# Substitutions in a nanobody against a thioredoxin family protein

The target is a thioredoxin family protein from the Terrabacteria group.

Target sequence: MKIVKISAIWCGGCLVMNKVWENIKRNYPSIEIISLDFDMDSEEVEKYNVGEILPVTIFYKNDNEVKRINGEVKEQVLIDVIEELK

Starting nanobody, numbered sequentially along the chain: QVQLQESGGGLVQPGGSLRLSCSASGSSLPLILMGWYRQALGKQRELVANINILGRTKYIDSVKGRFTISRDNAKNMVYLQMNSLKPEDTAVYFCNAKAGELGRDRRPPEYWGQGTQVTVSS

Predicted complex (target, then binder):
Amino acid sequence: MKIVKISAIWCGGCLVMNKVWENIKRNYPSIEIISLDFDMDSEEVEKYNVGEILPVTIFYKNDNEVKRINGEVKEQVLIDVIEELK
Amino acid sequence: QVQLQESGGGLVQPGGSLRLSCSASGSSLPLILMGWYRQALGKQRELVANINILGRTKYIDSVKGRFTISRDNAKNMVYLQMNSLKPEDTAVYFCNAKAGELGRDRRPPEYWGQGTQVTVSS
Repeated sequence: MKIVKISAIWCGGCLVMNKVWENIKRNYPSIEIISLDFDMDSEEVEKYNVGEILPVTIFYKNDNEVKRINGEVKEQVLIDVIEELK
Repeated sequence: QVQLQESGGGLVQPGGSLRLSCSASGSSLPLILMGWYRQALGKQRELVANINILGRTKYIDSVKGRFTISRDNAKNMVYLQMNSLKPEDTAVYFCNAKAGELGRDRRPPEYWGQGTQVTVSS
């Protein structure tokens, strides 16, 4: 399982989720988490067709996108998706 | 409205150096991202280097080790030191900036300078 998360320093919801991602990384150390900055990594970000809402969290299984979450969510929402996709 | 003014372009021989400067005026908000793009004749505009307000930098591969981006947040200035210049570096160089508040859910507006010509030729 791979997760791509897209954030920006101007994005308030992205900042709120920083602690959530620290907990996810601690509880799921085997999950590859790729962090992209919407502004600094713009060429890579373009590939994901990101809309107007940040943060964006994209879940991959076997190199296929299987789930996408737009906007700030509580930690349990991410945990539920991770456990569902296992 | 944010106004960006580039300076420091010119004609230089291969292997030479130039330092570009960009002055930003008219912003009531922090310049959270500043950078340099270039456009060669007949080509699309491409990123050269970016620097955010926290000091993180990014460069395209073709300029790494030769170009250095820096900024002065107090003066709203961004600089591009260009060393070991090659004919392939010939282009119009544009200053770019995004102005906005950190930690807000508003996508910052983007601003462009008018460009400065850099020509690397013998």

Every structure and every effect on binding described here was computed, and none was measured.

1. K58G+G103I+R107K altered three contacts of the starting design. In CDR2, K58 lay against target M40 and formed a salt bridge with D41. In CDR3, G103 made a backbone hydrogen bond to target I9, while R107 rested on W10 and F38 and paired with E52. The variant was predicted to be the weaker binder, so the start remained the working design. It could not be placed reliably on the target, which left the responsible substitution unidentified.

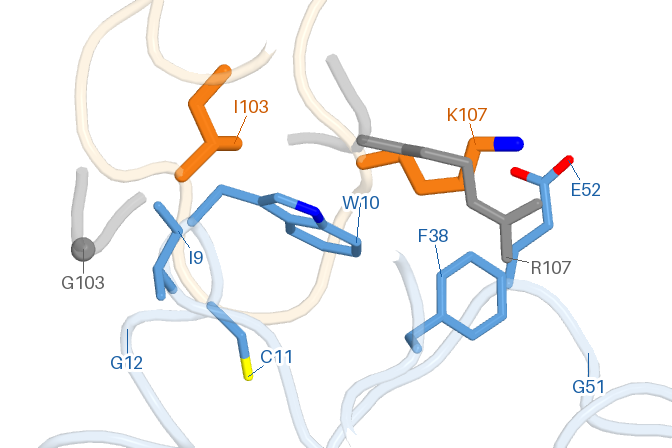
R107K and G103I near target I9, W10, F38 and E52, with old side chains in gray, new ones in orange and target residues in blue. Each close-up shows one of several predicted models, with close polar atoms joined by dashes; a bond that most other predictions lack is treated as absent in the text.

2. L33Y replaced a CDR1 leucine that touched target D39. The variant was predicted to engage the target more strongly and became the working design. The tyrosine reached both D39 and M40, while binder N50 gained a hydrogen bond to the M40 backbone and binder K98 settled against D39. The larger ring probably filled space beside this target loop that leucine had left open.

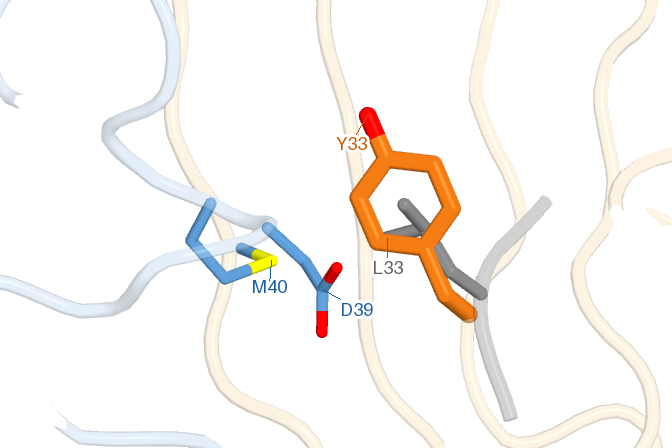
L33Y beside target D39 and M40.

3. Y33W+R106E+P108E changed that tyrosine, on target D39 and M40, and two CDR3 residues: R106, which grazed target W10, and P108, which lay against it. The predicted association deteriorated sharply, and the variant was dropped. No dependable complex emerged. Adding glutamates near an already acidic surface may have been costly, although the bulkier tryptophan could also have contributed.

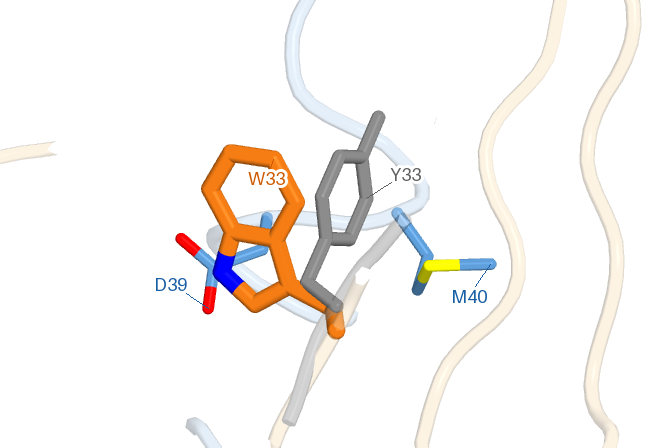
Y33W beside target D39 and M40.

4. N52S+L54F+R56I rebuilt part of CDR2, where N52 and L54 touched target I9, and R56 lay on M40 and paired with D41. This was predicted to be a much stronger binder, and it became the working design. The nanobody shifted on the target. S52 touched I9 and hydrogen-bonded to its backbone, F54 covered W10, G12 and L15, and I56 met I9 and L15. Binder Y33 and N50 left target M40, Y33 gained I9 and W10, and framework L47 reached D39. A small polar residue flanked by hydrophobic ones apparently suited the nonpolar patch around target I9, though the credit belongs to the set.

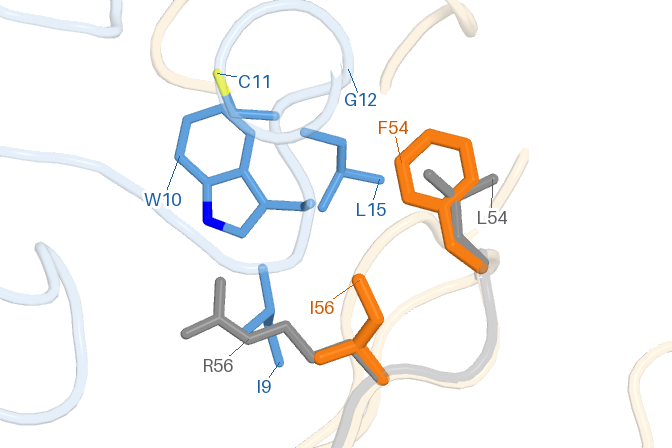
L54F and R56I near target I9, W10, G12 and L15, with the old binder laid onto the new pose.

5. I32V+Y33K+N50G altered I32, on target W10, Y33, on I9, W10 and D39, and N50, on I9. The variant was predicted to engage the target far less strongly and was set aside. V32 still met W10, but K33 kept only I9 and W10, losing D39 despite its complementary charge, and G50 scarcely reached I9. Removing both the ring and the asparagine side chain probably loosened the packing around target I9.

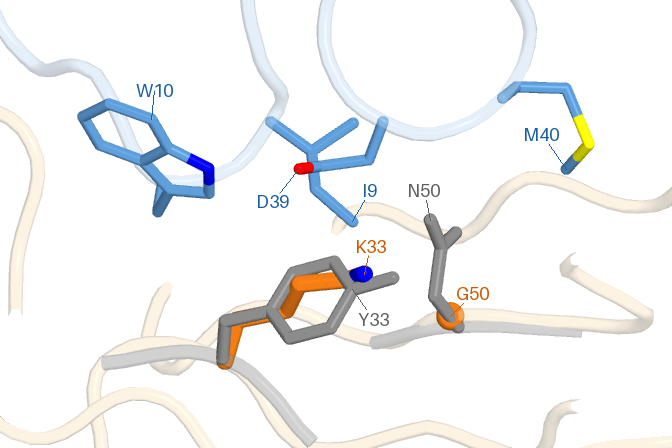
Y33K and N50G near target I9, W10, D39 and M40.

6. Y33I+R107V+P108V put branched aliphatic residues at three sites. Y33 had spanned target I9, W10 and D39, R107 had touched F38 and E52 with a backbone hydrogen bond to the latter, and P108 had rested on W10. The modelled association weakened, and the working design stayed. V107 preserved the arginine's contacts, but I33 fell short of D39, and both V108 and binder K98 were off W10. Thinner coverage of the tryptophan may have outweighed a new salt bridge between binder R106 and target E52.

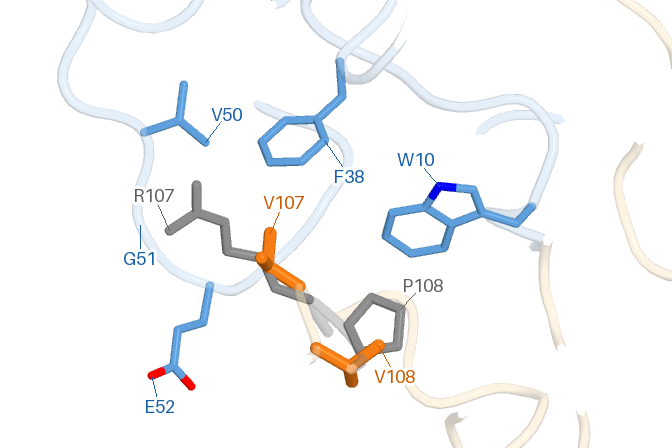
R107V and P108V near target W10, F38 and E52.

7. Y33A+S52L+D105E+R106T involved all three CDRs. Y33 covered target I9, W10 and D39, S52 bonded to the I9 backbone, and R106 touched I53. D105 lay against target C11 and G12, hydrogen-bonded to the backbones of G12, G13 and L54, and sat near the like charge of E72. The variant was computed to be a much weaker binder and was discarded. It had no convincing binding mode. Losing the ring at 33 and crowding the serine's site are both plausible causes.

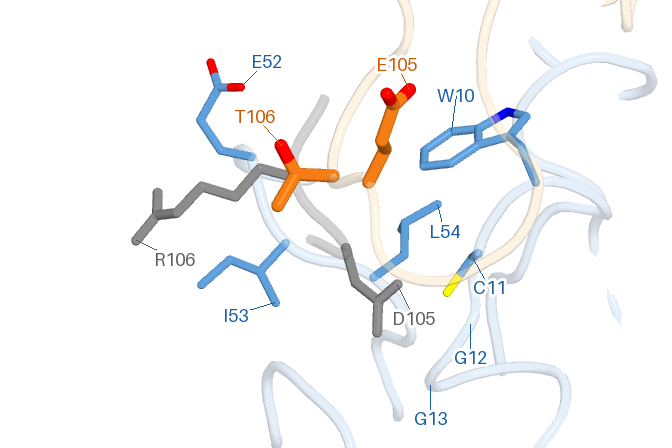
D105E and R106T near target C11, G12, G13, I53 and L54.

8. Y33K+Y59P+D105Y+R107L again changed Y33, on target I9, W10 and D39, and D105, by G12, G13 and L54. It also replaced Y59, which brushed target M40, and R107, on F38 and E52. In the prediction it engaged the target far less strongly, and it was not kept. Y105 hydrogen-bonded to E72 and L107 added W10 and L54, yet K33 held only W10 and Y105 lacked the bonds to G12 and G13. Those losses may have dominated, and proline could have strained the CDR2 strand.

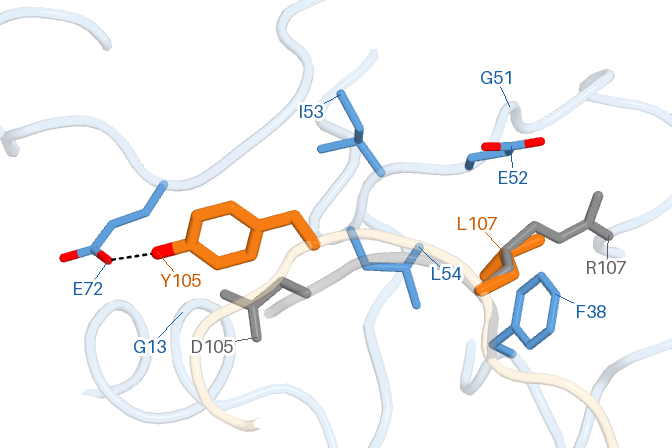
D105Y and R107L near target G13, F38, E52, L54 and E72.

9. R104S shortened a CDR3 arginine that had no persistent target contact in this pose. The predicted association seemed to hold, and without a gain the working design was retained. S104 just reached target G12, while binder D105 lost its contact with C11 and its bonds to G12 and G13. The arginine was evidently dispensable, and the loop seemed able to give up those bonds at little cost.

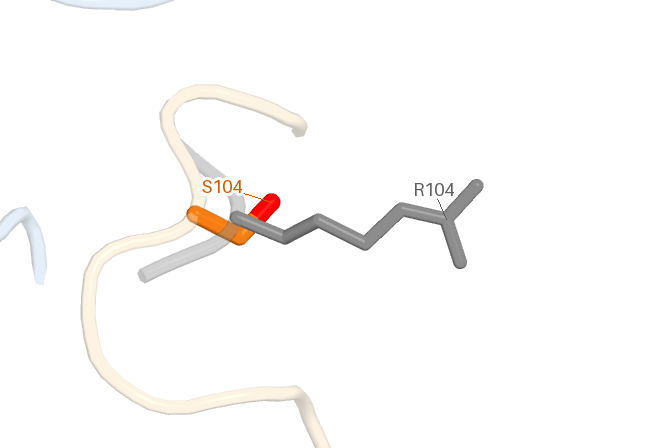
R104S, with no target residue close enough to be drawn.

10. F54L+Y59N+R107F changed F54, on target W10, G12 and L15, Y59, at the edge of M40, and R107, on F38 and E52. The variant was the weaker predicted binder and went no further. F107 spread across target W10, F38, E52 and L54 but lacked the backbone bond to E52, and binder L54 only skimmed L15. The bond from binder S52 to target I9 and the salt bridge from binder K98 to D39 also disappeared. Extra hydrophobic contact apparently did not make up for the combined losses.

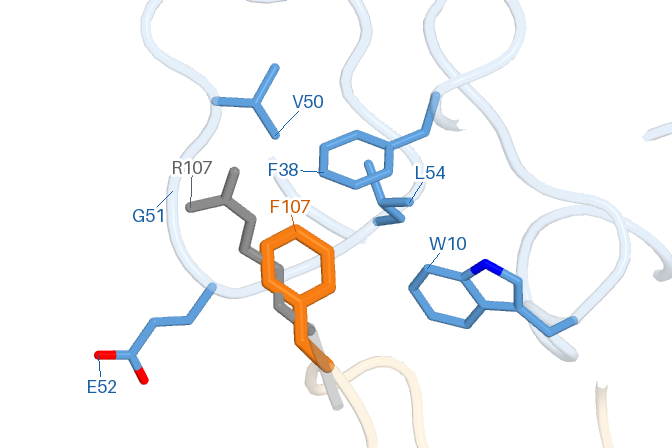
R107F near target W10, F38, E52 and L54.

11. I32F+F54M+D105V replaced I32, on target W10, F54, on W10, G12 and L15, and D105, which bonded to the backbones of G12, G13 and L54. The variant was modelled as engaging the target much less strongly and was abandoned. Its placement was too uncertain to read contacts from. Phenylalanine may have crowded W10, or valine may have fitted poorly against polar backbone.

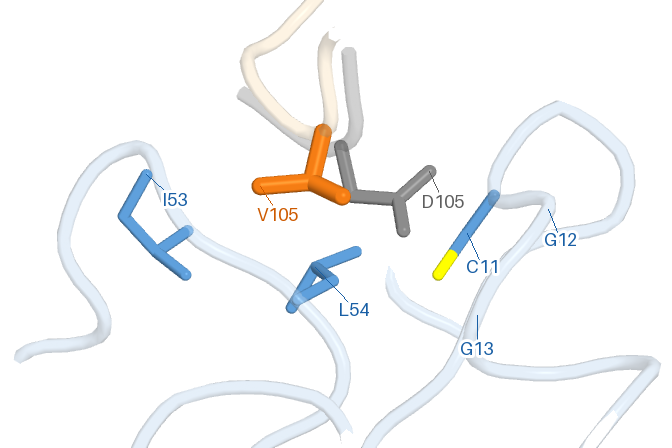
D105V near target C11, G12, G13 and L54.

12. D105N removed the charge from the aspartate that bonded to target G12, G13 and L54 and lay close to E72. The computed association was about unchanged, so the working design stayed. N105 kept the contact with C11 and the bonds to G13 and L54, but not the bond to G12. Relief of repulsion from E72 may have balanced that loss.

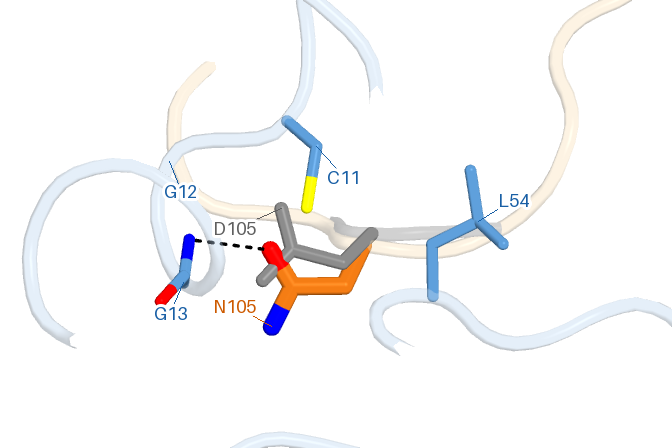
D105N beside target C11, G12, G13 and L54.

13. I32V+L102R+R104S+D105N combined changes to I32, on target W10, to L102 and R104, neither in steady contact, and to D105, by G12, G13 and L54. This was the stronger predicted binder and became the working design. V32 stayed on W10, R102 remained clear of the target, S104 made a backbone bond to G12, and N105 bonded to G13 and L54. Binder R107 gained W10 and a salt bridge with E52, although I56 lost L15. Since R104S and D105N had each been neutral alone, the gain probably came from their combination or involved the other two substitutions, perhaps by reseating CDR3.

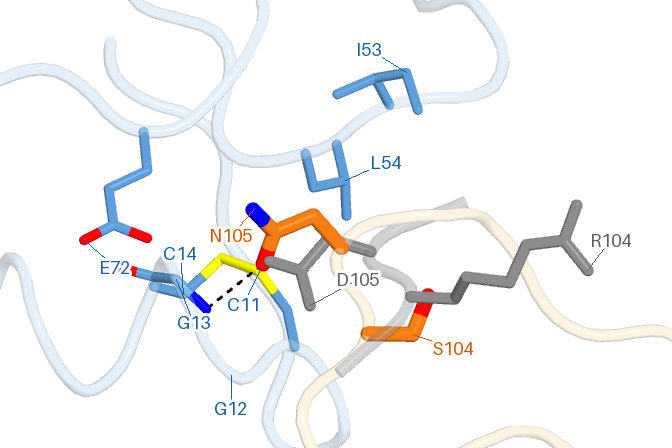
D105N and R104S near target G12, G13, L54 and E72.

14. S52L+F54T+Y59I+N105L altered S52, bonded to target I9, F54, on W10, G12 and L15, Y59, marginally on M40, and N105, bonded to G13 and L54. Predicted engagement was far weaker, and the variant was rejected. No trustworthy complex was obtained. Leucine side chains cannot hydrogen-bond, so they may have been poor replacements for two small polar residues facing target backbone.

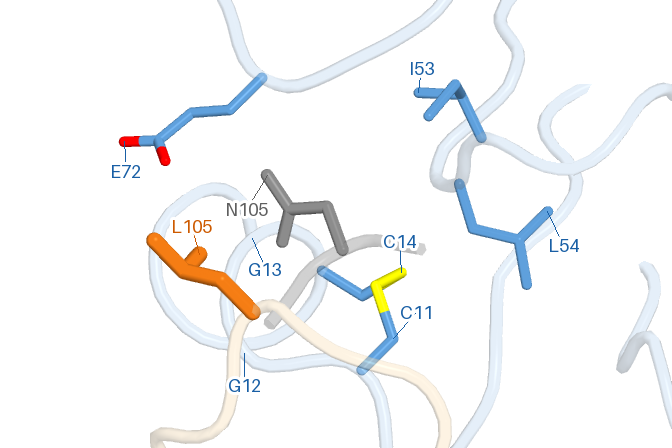
N105L near target G12, G13, L54 and E72.

15. F54M exchanged the ring lying on target W10, G12 and L15 for a flexible side chain. The predicted association held, and the working design kept its phenylalanine. M54 made no lasting contact, and binder S52 lost its bond to target I9. The contacts do not explain this tolerance, but it suggests that neither the ring nor that bond was essential here.

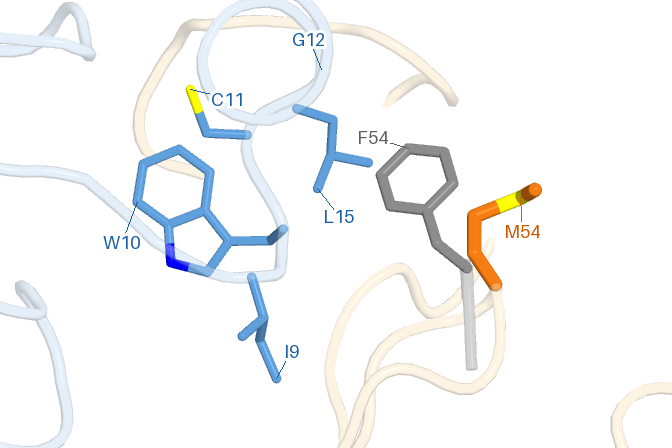
F54M near target W10, G12 and L15.

16. M34A trimmed a CDR1 residue with no stable target contact. The variant was predicted to be neither stronger nor weaker and was not adopted. A34 also stayed off the target. Binder I56 regained target L15 and R107 bonded to the V50 backbone, while K58 left M40 and S104 lost its bond to G12. These indirect changes may have roughly cancelled.

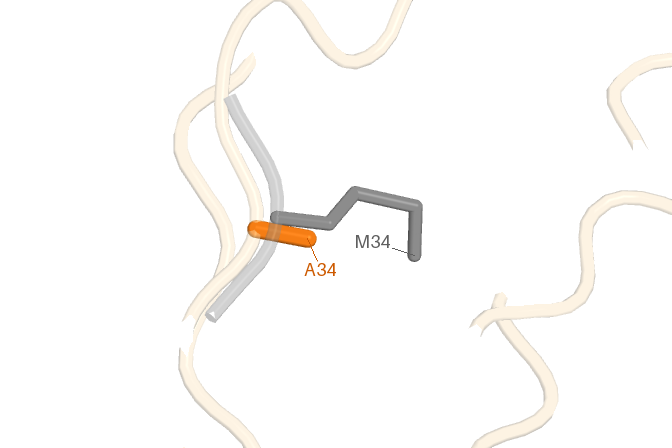
M34A, with no target residue near enough to show.

17. N50K put a long, charged side chain in place of the CDR2 asparagine touching target I9. The variant was predicted to engage the target much less strongly, and N50 was retained. K50 lay on M40 and hydrogen-bonded to S42 and the D39 backbone, but the whole nanobody moved. Binder V32 traded W10 for I9, Y33 formed bonds to I9 and D37, and L47 lost D39 and M40. Lysine was probably too long for the original site, and the new bonds did not compensate.

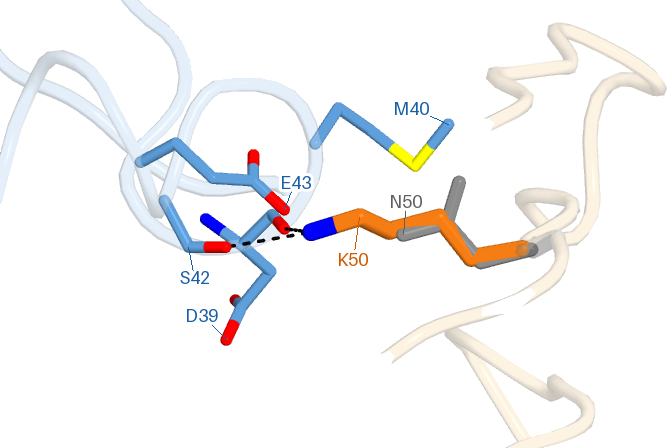
N50K near target D39, M40 and S42, with the old binder laid onto the new pose.

18. N105Y enlarged the asparagine that bonded to the backbones of target G13 and L54. The modelled association deteriorated, and the working design stood. Y105 kept the L54 bond and touched I53, but the G13 bond vanished, as did that from binder S104 to G12. Because similar bonds had been lost harmlessly with R104S, the bulk of the ring may have mattered more than the missing bonds.

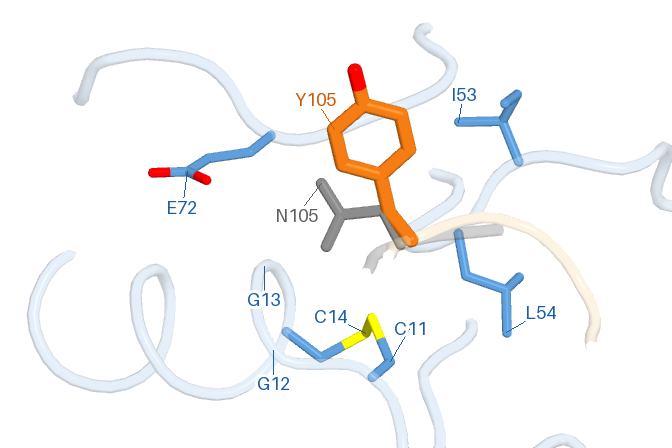
N105Y near target G12, G13, I53 and L54.

19. Y33W+I51V+R106M+R107H changed Y33, on target I9, W10 and D39, I51, which brushed I9, and R106, on I53. It also replaced R107, which touched target W10 and F38, bonded to the G51 and E52 backbones and formed a salt bridge with E52. The variant was a far weaker predicted binder and was dropped. It found no well-defined position on the target. An oversized ring at 33 or the loss of both arginines near E52 could account for that.

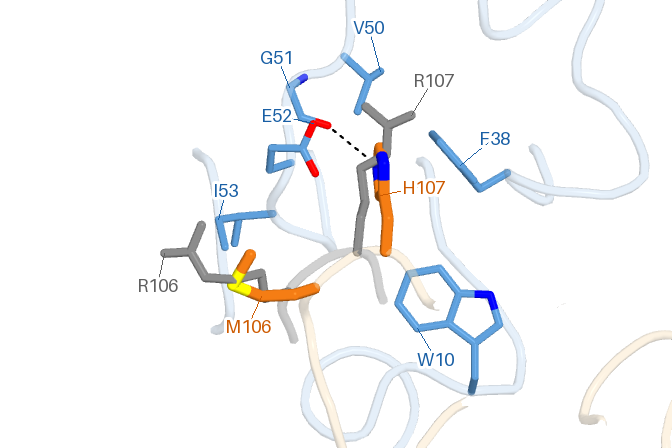
R107H and R106M near target W10, F38, E52 and I53.

The best design overall was variant 13, carrying I32V+L33Y+N52S+L54F+R56I+L102R+R104S+D105N. It was predicted to bind far better than the start, with a confidently modelled interface.

Final sequence: QVQLQESGGGLVQPGGSLRLSCSASGSSLPLVYMGWYRQALGKQRELVANISIFGITKYIDSVKGRFTISRDNAKNMVYLQMNSLKPEDTAVYFCNAKAGERGSNRRPPEYWGQGTQVTVSS

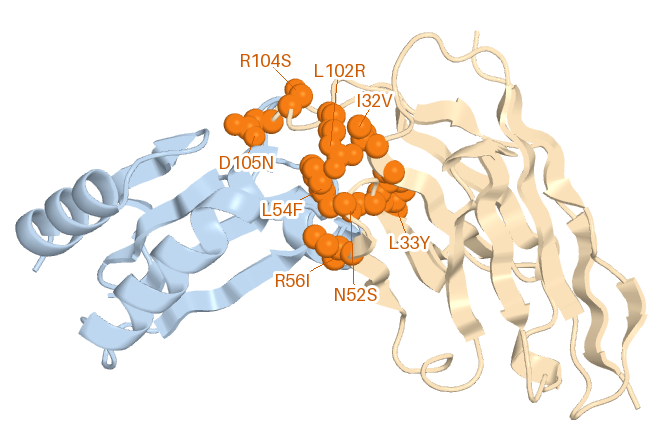
The final complex, with the target in pale blue, the binder in pale orange and side chains that differ from the start as orange spheres.

The predictions favor a binder that surrounds target I9 and W10 with well-fitted side chains. Tyrosine at binder position 33 was the one substitution shown to help alone, and every later variant replacing it fared worse, though always alongside other changes. Valine or isoleucine at 32 and proline at 108 covered W10. In CDR2, the favored arrangement was asparagine at 50, serine at 52 and hydrophobic residues at 54 and 56, with methionine serving about as well as phenylalanine at 54.

Around that center, the models favor basic residues facing the target's acidic groups: binder K58 with D37, K98 with D39, and R107 with E52. Where CDR3 meets the backbone of target G12, G13 and L54, they favor compact polar residues, with serine at 104 and asparagine or aspartate at 105. The clearest things to avoid are lysine at 50 and tyrosine at 105, each predicted to weaken binding alone. Leucine at 52 and glutamates in CDR3 are also suspect, although they were tested only in combinations.